The binder covered a largely hydrophobic surface, formed by strands and loops and edged with basic side chains, on a TfoX N-terminal domain-containing protein from Nitrososphaera sp. Every structure and binding outcome here was computed, and none was measured.

Target sequence: MEKEQELFASIVKKMSRHKGVKAGRMMSAPGITSGGKVFAFYWKKEMIFRLGKEFDAVAFGLKEWHLLNPFKERPPMAGWFCVPYSESRHWEELARRALKALRASGPSV

Starting binder, 65 residues: QPHLFSEIFPLARKEIVDLEAQVKANGGSPNISRREARRLYRAHPEKFDMWGIDEDDFVRMVTPQ

Predicted complex (target, then binder):
């Protein structure tokens, strides 16, 4: 298993300690869910995080990132942030932030 | 190797169009109308909610601008 996948797997294990958080899938990609809703996943040596449209990657301190853009010649998806392995020291905190953002946006009032 | 978003293809095939064939033919870009995209999205609210894809993002990603 490559180092990128090993780090992702360790983050999934740590995140699963939170109630209702499980390994899951974002379509073709292995991911992490809370209450069945995806908030992070792994694809092609990156992690992708559901951080929301208000997240400021520059202010957080990311030096490399881009928005998720699954189809050529189309606008990217605001609120989903792709973070390469070169920024992987931030992956665990970004996963915690994505979970917090998902729980804050839940349907329950 | 499947496309990351390959799970939308069977949804579209059942109801509108062979979206996978469009993506292959168009160099990775789907091409359906805004009306068809909204109809597809609204037919599968639980799936798009699980995936965290809002309607406007979905329309923009499958419709030429």

The binder's N-terminal segment lay against the target's Met27, Ser28, Trp43 and Phe71, while binder residues 49–54 ran past the target's Met26, Lys37, Val38 and Lys53.

## Mutant 1: S6D/E7K/W51Y/D54M

Binder Ser6 hydrogen-bonded to target Ser28, Glu7 touched Met27, Trp51 covered Met26 and Met27, and Asp54 paired with Lys53. Binding-wise, the variant was predicted to be impaired, and the starting design stayed. Binder Tyr51 kept both methionines and added Val38, but the Lys53 salt bridge and the hydrogen bonds to Ser28 vanished, plausibly explaining the loss.

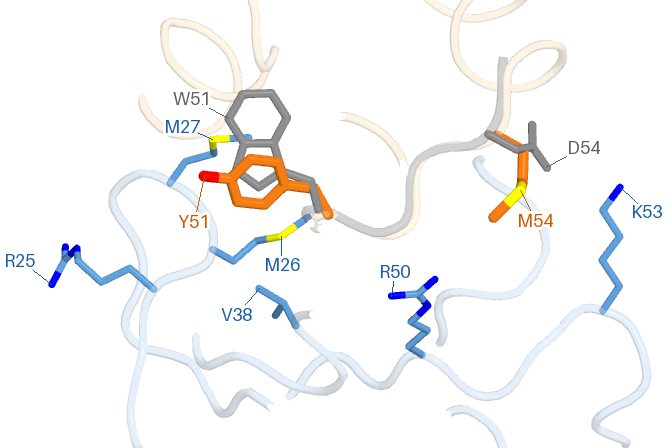
W51Y/D54M near target Met26, Met27, Val38, Arg50 and Lys53, with old side chains gray, new ones orange and target residues blue. Only one of the repeated predictions is pictured each time, with dashes for its possible hydrogen bonds; the text follows the consensus of the predictions, so the two can differ.

## Mutant 2: G52D/D57M/Q65M

The backbone of binder Gly52 hydrogen-bonded to target Trp80, Asp57 grazed Ala78, and Gln65 rested on Pro75. The modelled interaction was greatly weakened, and the edits were dropped. No reliable complex emerged; one possibility is that position 52 had no room for a side chain.

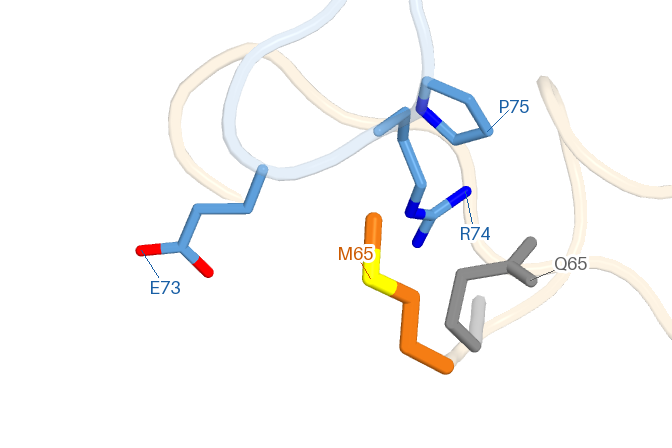
Q65M beside target Glu73, Arg74 and Pro75.

## Mutant 3: L4H/R60Q/V62A

Binder Leu4 lay on target Phe41 and Trp43, with a backbone bond to Ser28. Arg60 touched Pro75 near the like-charged Lys53, and Val62 brushed Phe71 and Arg74. Predicted binding deteriorated sharply, so none was kept. The binder's placement became uncertain, perhaps because polar histidine suited the aromatic patch poorly.

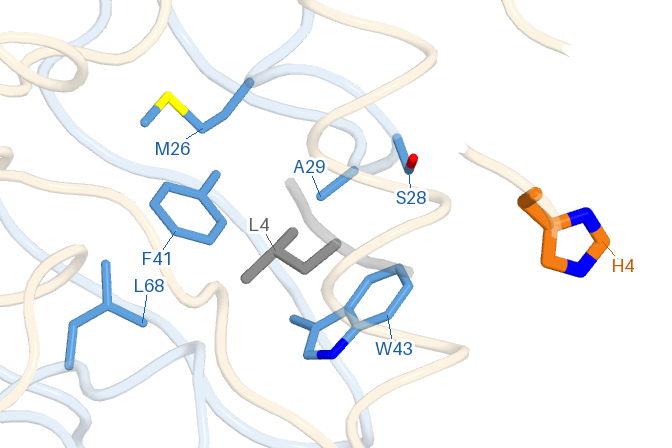
L4H, laid onto the earlier design's pose, near target Phe41, Trp43 and Leu68.

## Mutant 4: I53V/M61F

Binder Ile53 touched target Met26 and Met77, while Met61 touched Phe71 and Met77. Computed affinity moved far downward, and both edits were discarded. The model could not settle on a complex. Although both residues stayed hydrophobic, a shorter valine or a rigid ring may have spoiled the fit around Met77.

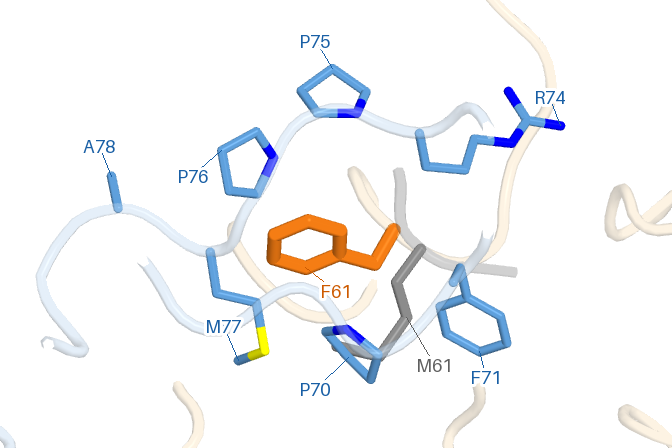
M61F among target Phe71, Pro75 and Met77.

## Mutant 5: F5R/I53L/D57L

Binder Phe5 nestled among target Met26, Met27, Leu68, Pro70, Phe71 and Met77; Ile53 touched Met26 and Met77, and Asp57 grazed Ala78. The variant greatly reduced predicted binding and was set aside. No dependable arrangement remained, and burying arginine's charge in that hydrophobic pocket was a likely contributor.

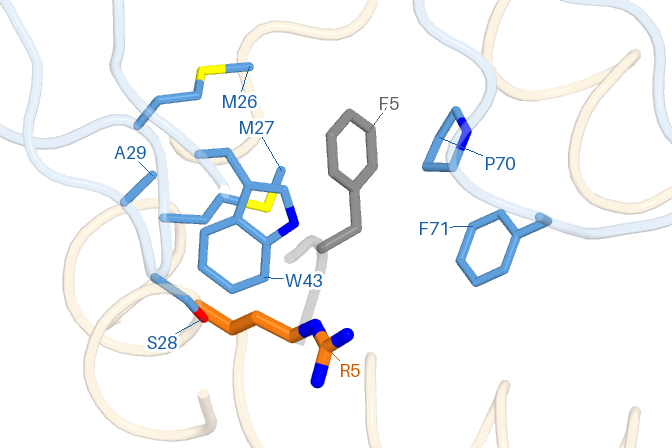
F5R, laid onto the earlier design's pose, near target Met26, Met27, Pro70 and Phe71.

## Mutant 6: I8V/S29T/D49E

Binder Ile8 touched target Met27 and Phe71, Ser29 hydrogen-bonded to the Lys72 backbone, and Asp49 paired with Lys37. Binding was predicted to be impaired, leaving the starting design ahead. Thr29 and Glu49 preserved those polar contacts, and binder Asp57 gained a salt bridge to Lys53. However, Val8 left Phe71 and binder His3 left both Pro70 and Phe71, which may have outweighed the gain.

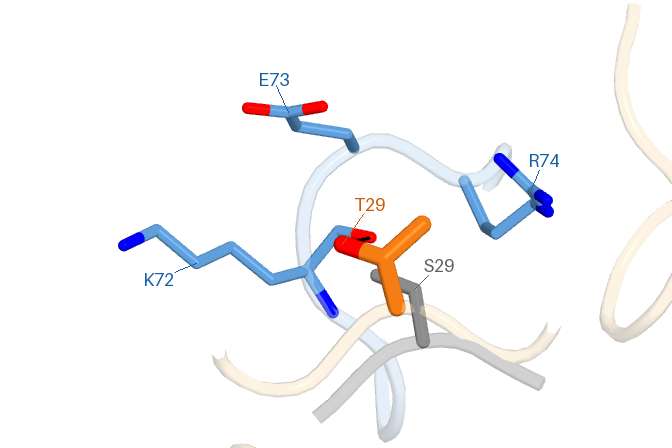
S29T beside target Lys72, Glu73 and Arg74.

## Mutant 7: F5Y/E7D/D49E

Binder Phe5 filled the pocket between the target's methionines and Phe71, Glu7 touched Met27, and Asp49 paired with Lys37. The modelled interaction was much weakened, and the mutant was dropped. Glu49 held its salt bridge, but Tyr5 retained only Phe71, while Asp7 took up contacts with Ser28 and Trp43. The N-terminal segment had apparently slipped, perhaps because the pocket disfavored a hydroxyl.

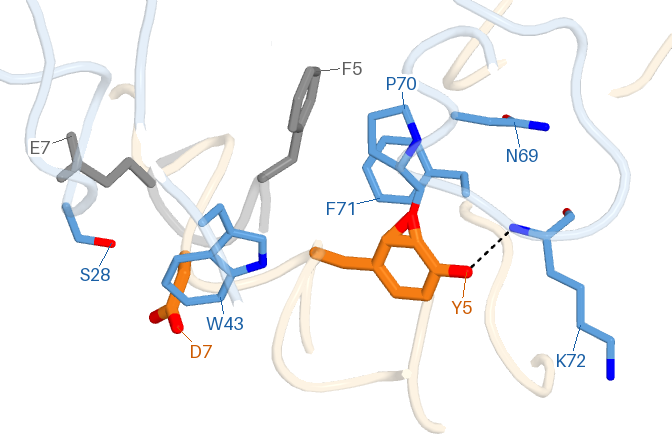
F5Y/E7D, with the old binder laid onto the new pose, near target Ser28, Trp43 and Phe71.

## Mutant 8: H3Y/E7V/G28P/M50N

Binder His3 hydrogen-bonded to target Ser28 and Pro70 and touched Phe71. Glu7 met Met27, Gly28 skimmed Phe71 and Lys72, and Met50 shared a backbone bond with Val38. Predicted binding deteriorated, so the starting design stood. Asn50 kept the backbone bond, but Tyr3 and Val7 made no lasting contact, and binder Leu4 left Phe41 and Trp43. New contacts with Phe71 apparently could not offset the loosened N-terminus.

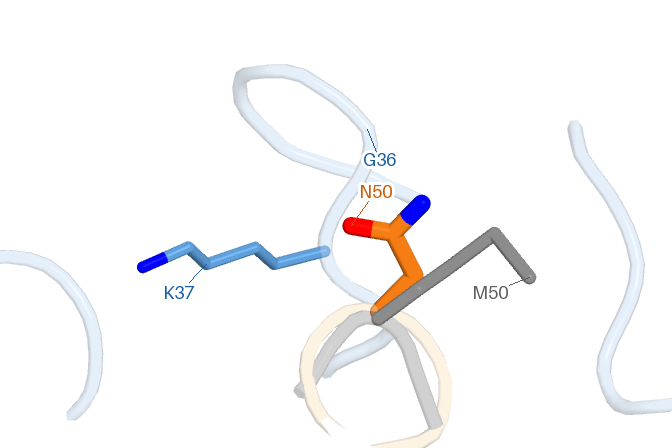
M50N beside target Gly36 and Lys37.

## Mutant 9: L4F/T63D/Q65M

Binder Leu4 sat on target Phe41 and Trp43, Thr63 grazed Arg74, and Gln65 touched Pro75. Computed affinity fell steeply, and nothing was carried forward. The complex was too uncertain to interpret, though phenylalanine may have been too bulky for leucine's site.

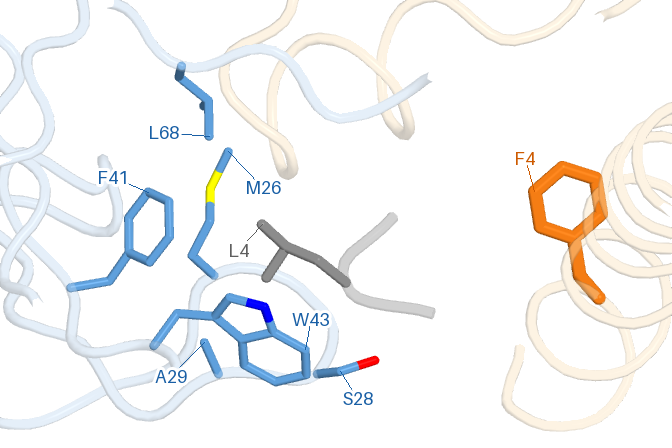
L4F, laid onto the earlier design's pose, near target Phe41, Trp43 and Leu68.

## Mutant 10: S29A/D54E

Binder Ser29 hydrogen-bonded to the backbone of target Lys72, and Asp54 paired with Lys53. The variant improved predicted binding and became the best design so far. Ala29 traded the hydrogen bond for contact with Glu73 and Arg74, Glu54 kept the salt bridge, and binder Leu4 lost its backbone bond to Ser28. Closer contact with the loop or glutamate's longer reach may have helped.

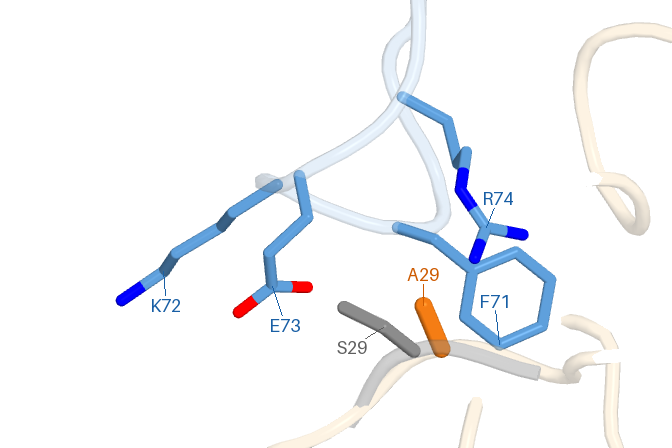
S29A beside target Phe71, Lys72, Glu73 and Arg74.

## Mutant 11: P2E/S6D/I8V/M61S

Binder Pro2 grazed target Trp43, Ser6 now had no stable partner, and Ile8 touched Met27 and Phe71. Met61 touched Phe71 and Met77, with a backbone bond to Arg74. Binding-wise, the variant was predicted to be improved, and all four edits were kept.

Glu2 lay lightly against Lys44, Asp6 hydrogen-bonded to Ser28, Val8 retained Met27, and Ser61 kept the backbone bond. Binder Leu4 gained Leu68 as Phe5 lost it and Met26, suggesting that the segment had resettled. S6D and I8V had each appeared in a losing mutant, so any benefit from them probably depended on context.

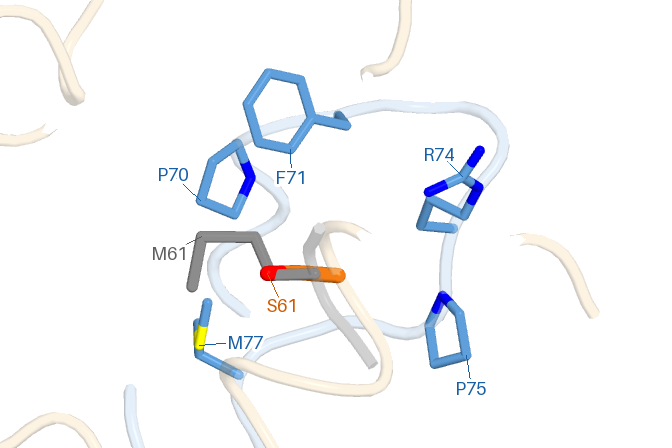
M61S near target Phe71, Arg74 and Met77.

## Mutant 12: L4F/N31D/D49H/D57E

Binder Leu4 now touched target Phe41, Trp43 and Leu68. Asn31 brushed Arg74, Asp49 paired with Lys37, and Asp57 met Lys53 and Met77. The modelled interaction was severely weakened, and the edits were rejected. No trustworthy complex formed; crowding at position 4 and removal of Lys37's acidic partner were both plausible causes.

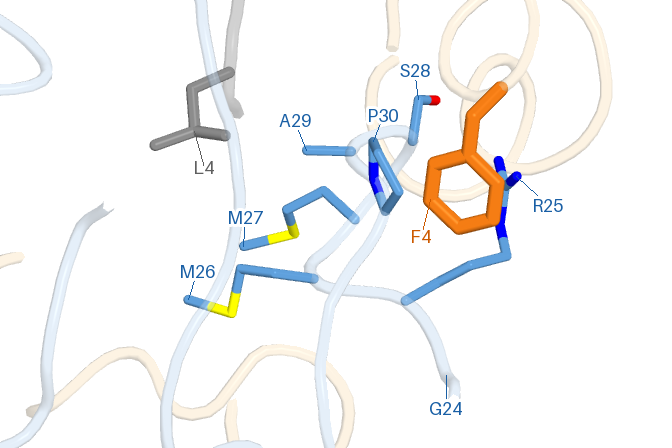
L4F, laid onto the earlier design's pose, beside target residues Gly24 to Pro30.

## Mutant 13: L4I/E54Y/R60I

Binder Leu4 occupied the same patch, Glu54 paired with target Lys53, and Arg60 touched Pro75. Predicted binding deteriorated greatly, leaving the best design so far unchanged. The binder could not be placed reliably. Tyrosine could not replace the salt bridge, and isoleucine's branching may have fitted position 4 poorly.

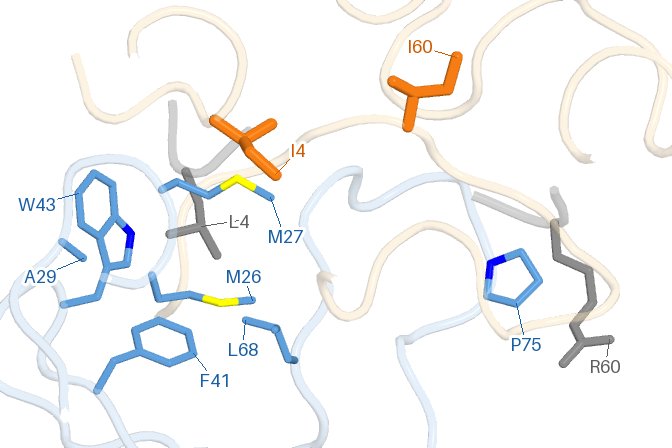
L4I/R60I, laid onto the earlier design's pose, near target Phe41, Trp43, Leu68 and Pro75.

## Mutant 14: P10A/E46R/P64Q

Binder Pro10 and Glu46, both in helices, had no consistent target contact, and Pro64 grazed target Arg74. Computed affinity moved upward, making this the best design so far. The contacts did not explain it: the new residues added none, binder Ile53 lost Met77, and Ser61 and Val62 lost backbone bonds to Arg74. Replacing a helical proline may have steadied the binder itself.

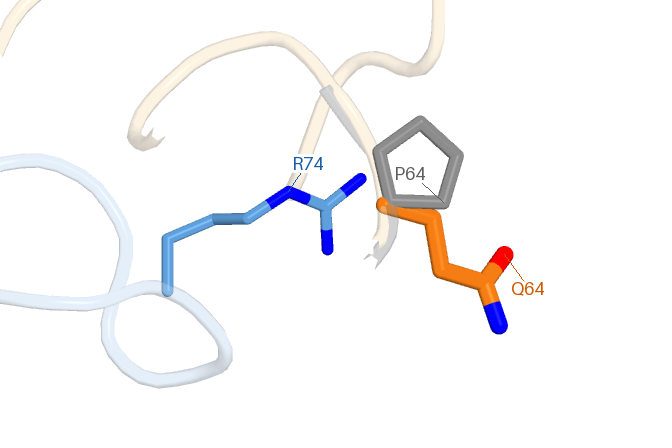
P64Q beside target Arg74.

## Mutant 15: P30S/D49N/D57L/Q65F

Binder Pro30 touched target Phe71 and made a backbone bond to Arg74. Asp49 paired with Lys37, Asp57 touched Met77, and Gln65 had no regular partner. The variant sharply reduced predicted binding and was discarded. Its position was unresolved, possibly reflecting the loss of proline's rigidity and of acidic groups facing a basic rim.

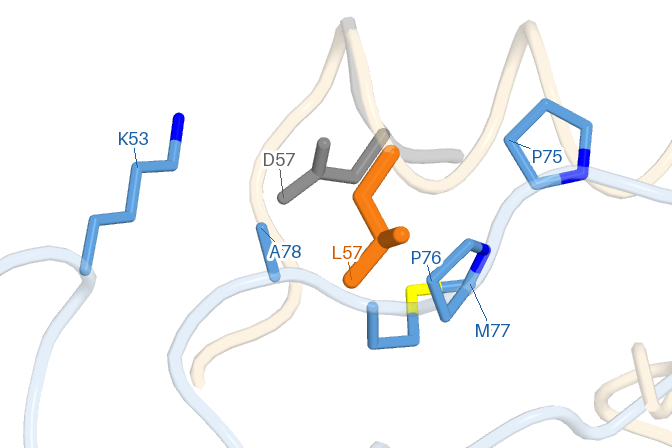
D57L, laid onto the earlier design's pose, near target Lys53, Met77 and Ala78.

## Mutant 16: F5M/E54F

Binder Phe5 touched target Met27, Pro70, Phe71 and Met77, and Glu54 paired with Lys53. Binding was predicted to be heavily impaired, and neither edit was kept. No convincing complex remained. Flexible methionine may have filled the pocket less well than a ring, while phenylalanine offered Lys53 no countercharge.

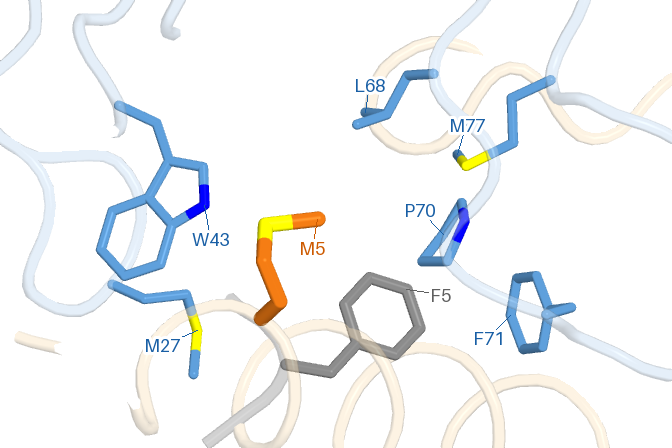
F5M among target Met27, Pro70, Phe71 and Met77.

## The best design overall

Mutant 14 finished best, with a confidently modelled interface and far better predicted binding than the start. It carried P2E/S6D/I8V/P10A/S29A/E46R/D54E/M61S/P64Q.

Final binder: QEHLFDEVFALARKEIVDLEAQVKANGGAPNISRREARRLYRAHPRKFDMWGIEEDDFVRSVTQQ

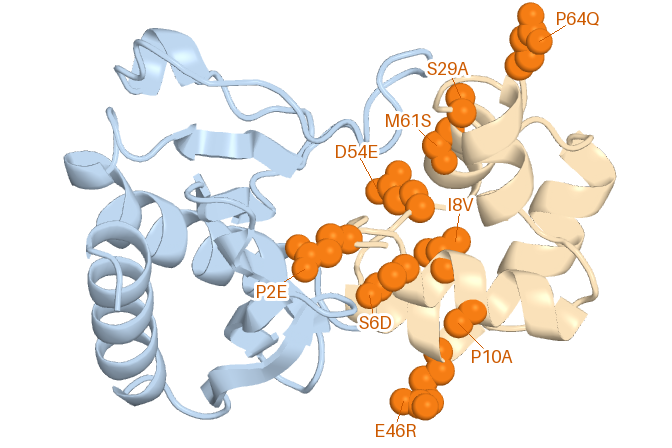
The whole final complex, target pale blue and binder pale orange, with side chains that differ from the start as orange spheres.

## What this target wants

No edit was tested alone, so these preferences are inferences. The predictions favored leucine at binder position 4, against target Phe41, Trp43 and Leu68, and phenylalanine at 5, among Met27, Pro70, Phe71 and Met77. Every mutant altering either fared far worse, even with conservative replacements. Binder His3 and Pro30 against target Phe71, and Trp51 and Ile53 over target Met26, completed this hydrophobic center.

At the rim, the predictions favored acids: binder Asp49 for target Lys37, Glu54 for Lys53, and Asp57, whose every replacement accompanied a large loss. Binder Met50 and Gly52 supplied backbone bonds to target Val38 and Trp80. Small side chains suited binder positions 29 and 61, beside the target's Phe71–Arg74 loop.

The predictions argued against charge or a hydroxyl at binder position 5, extra bulk at 4 or 61, and hydrophobic replacements for the acids at 54 and 57.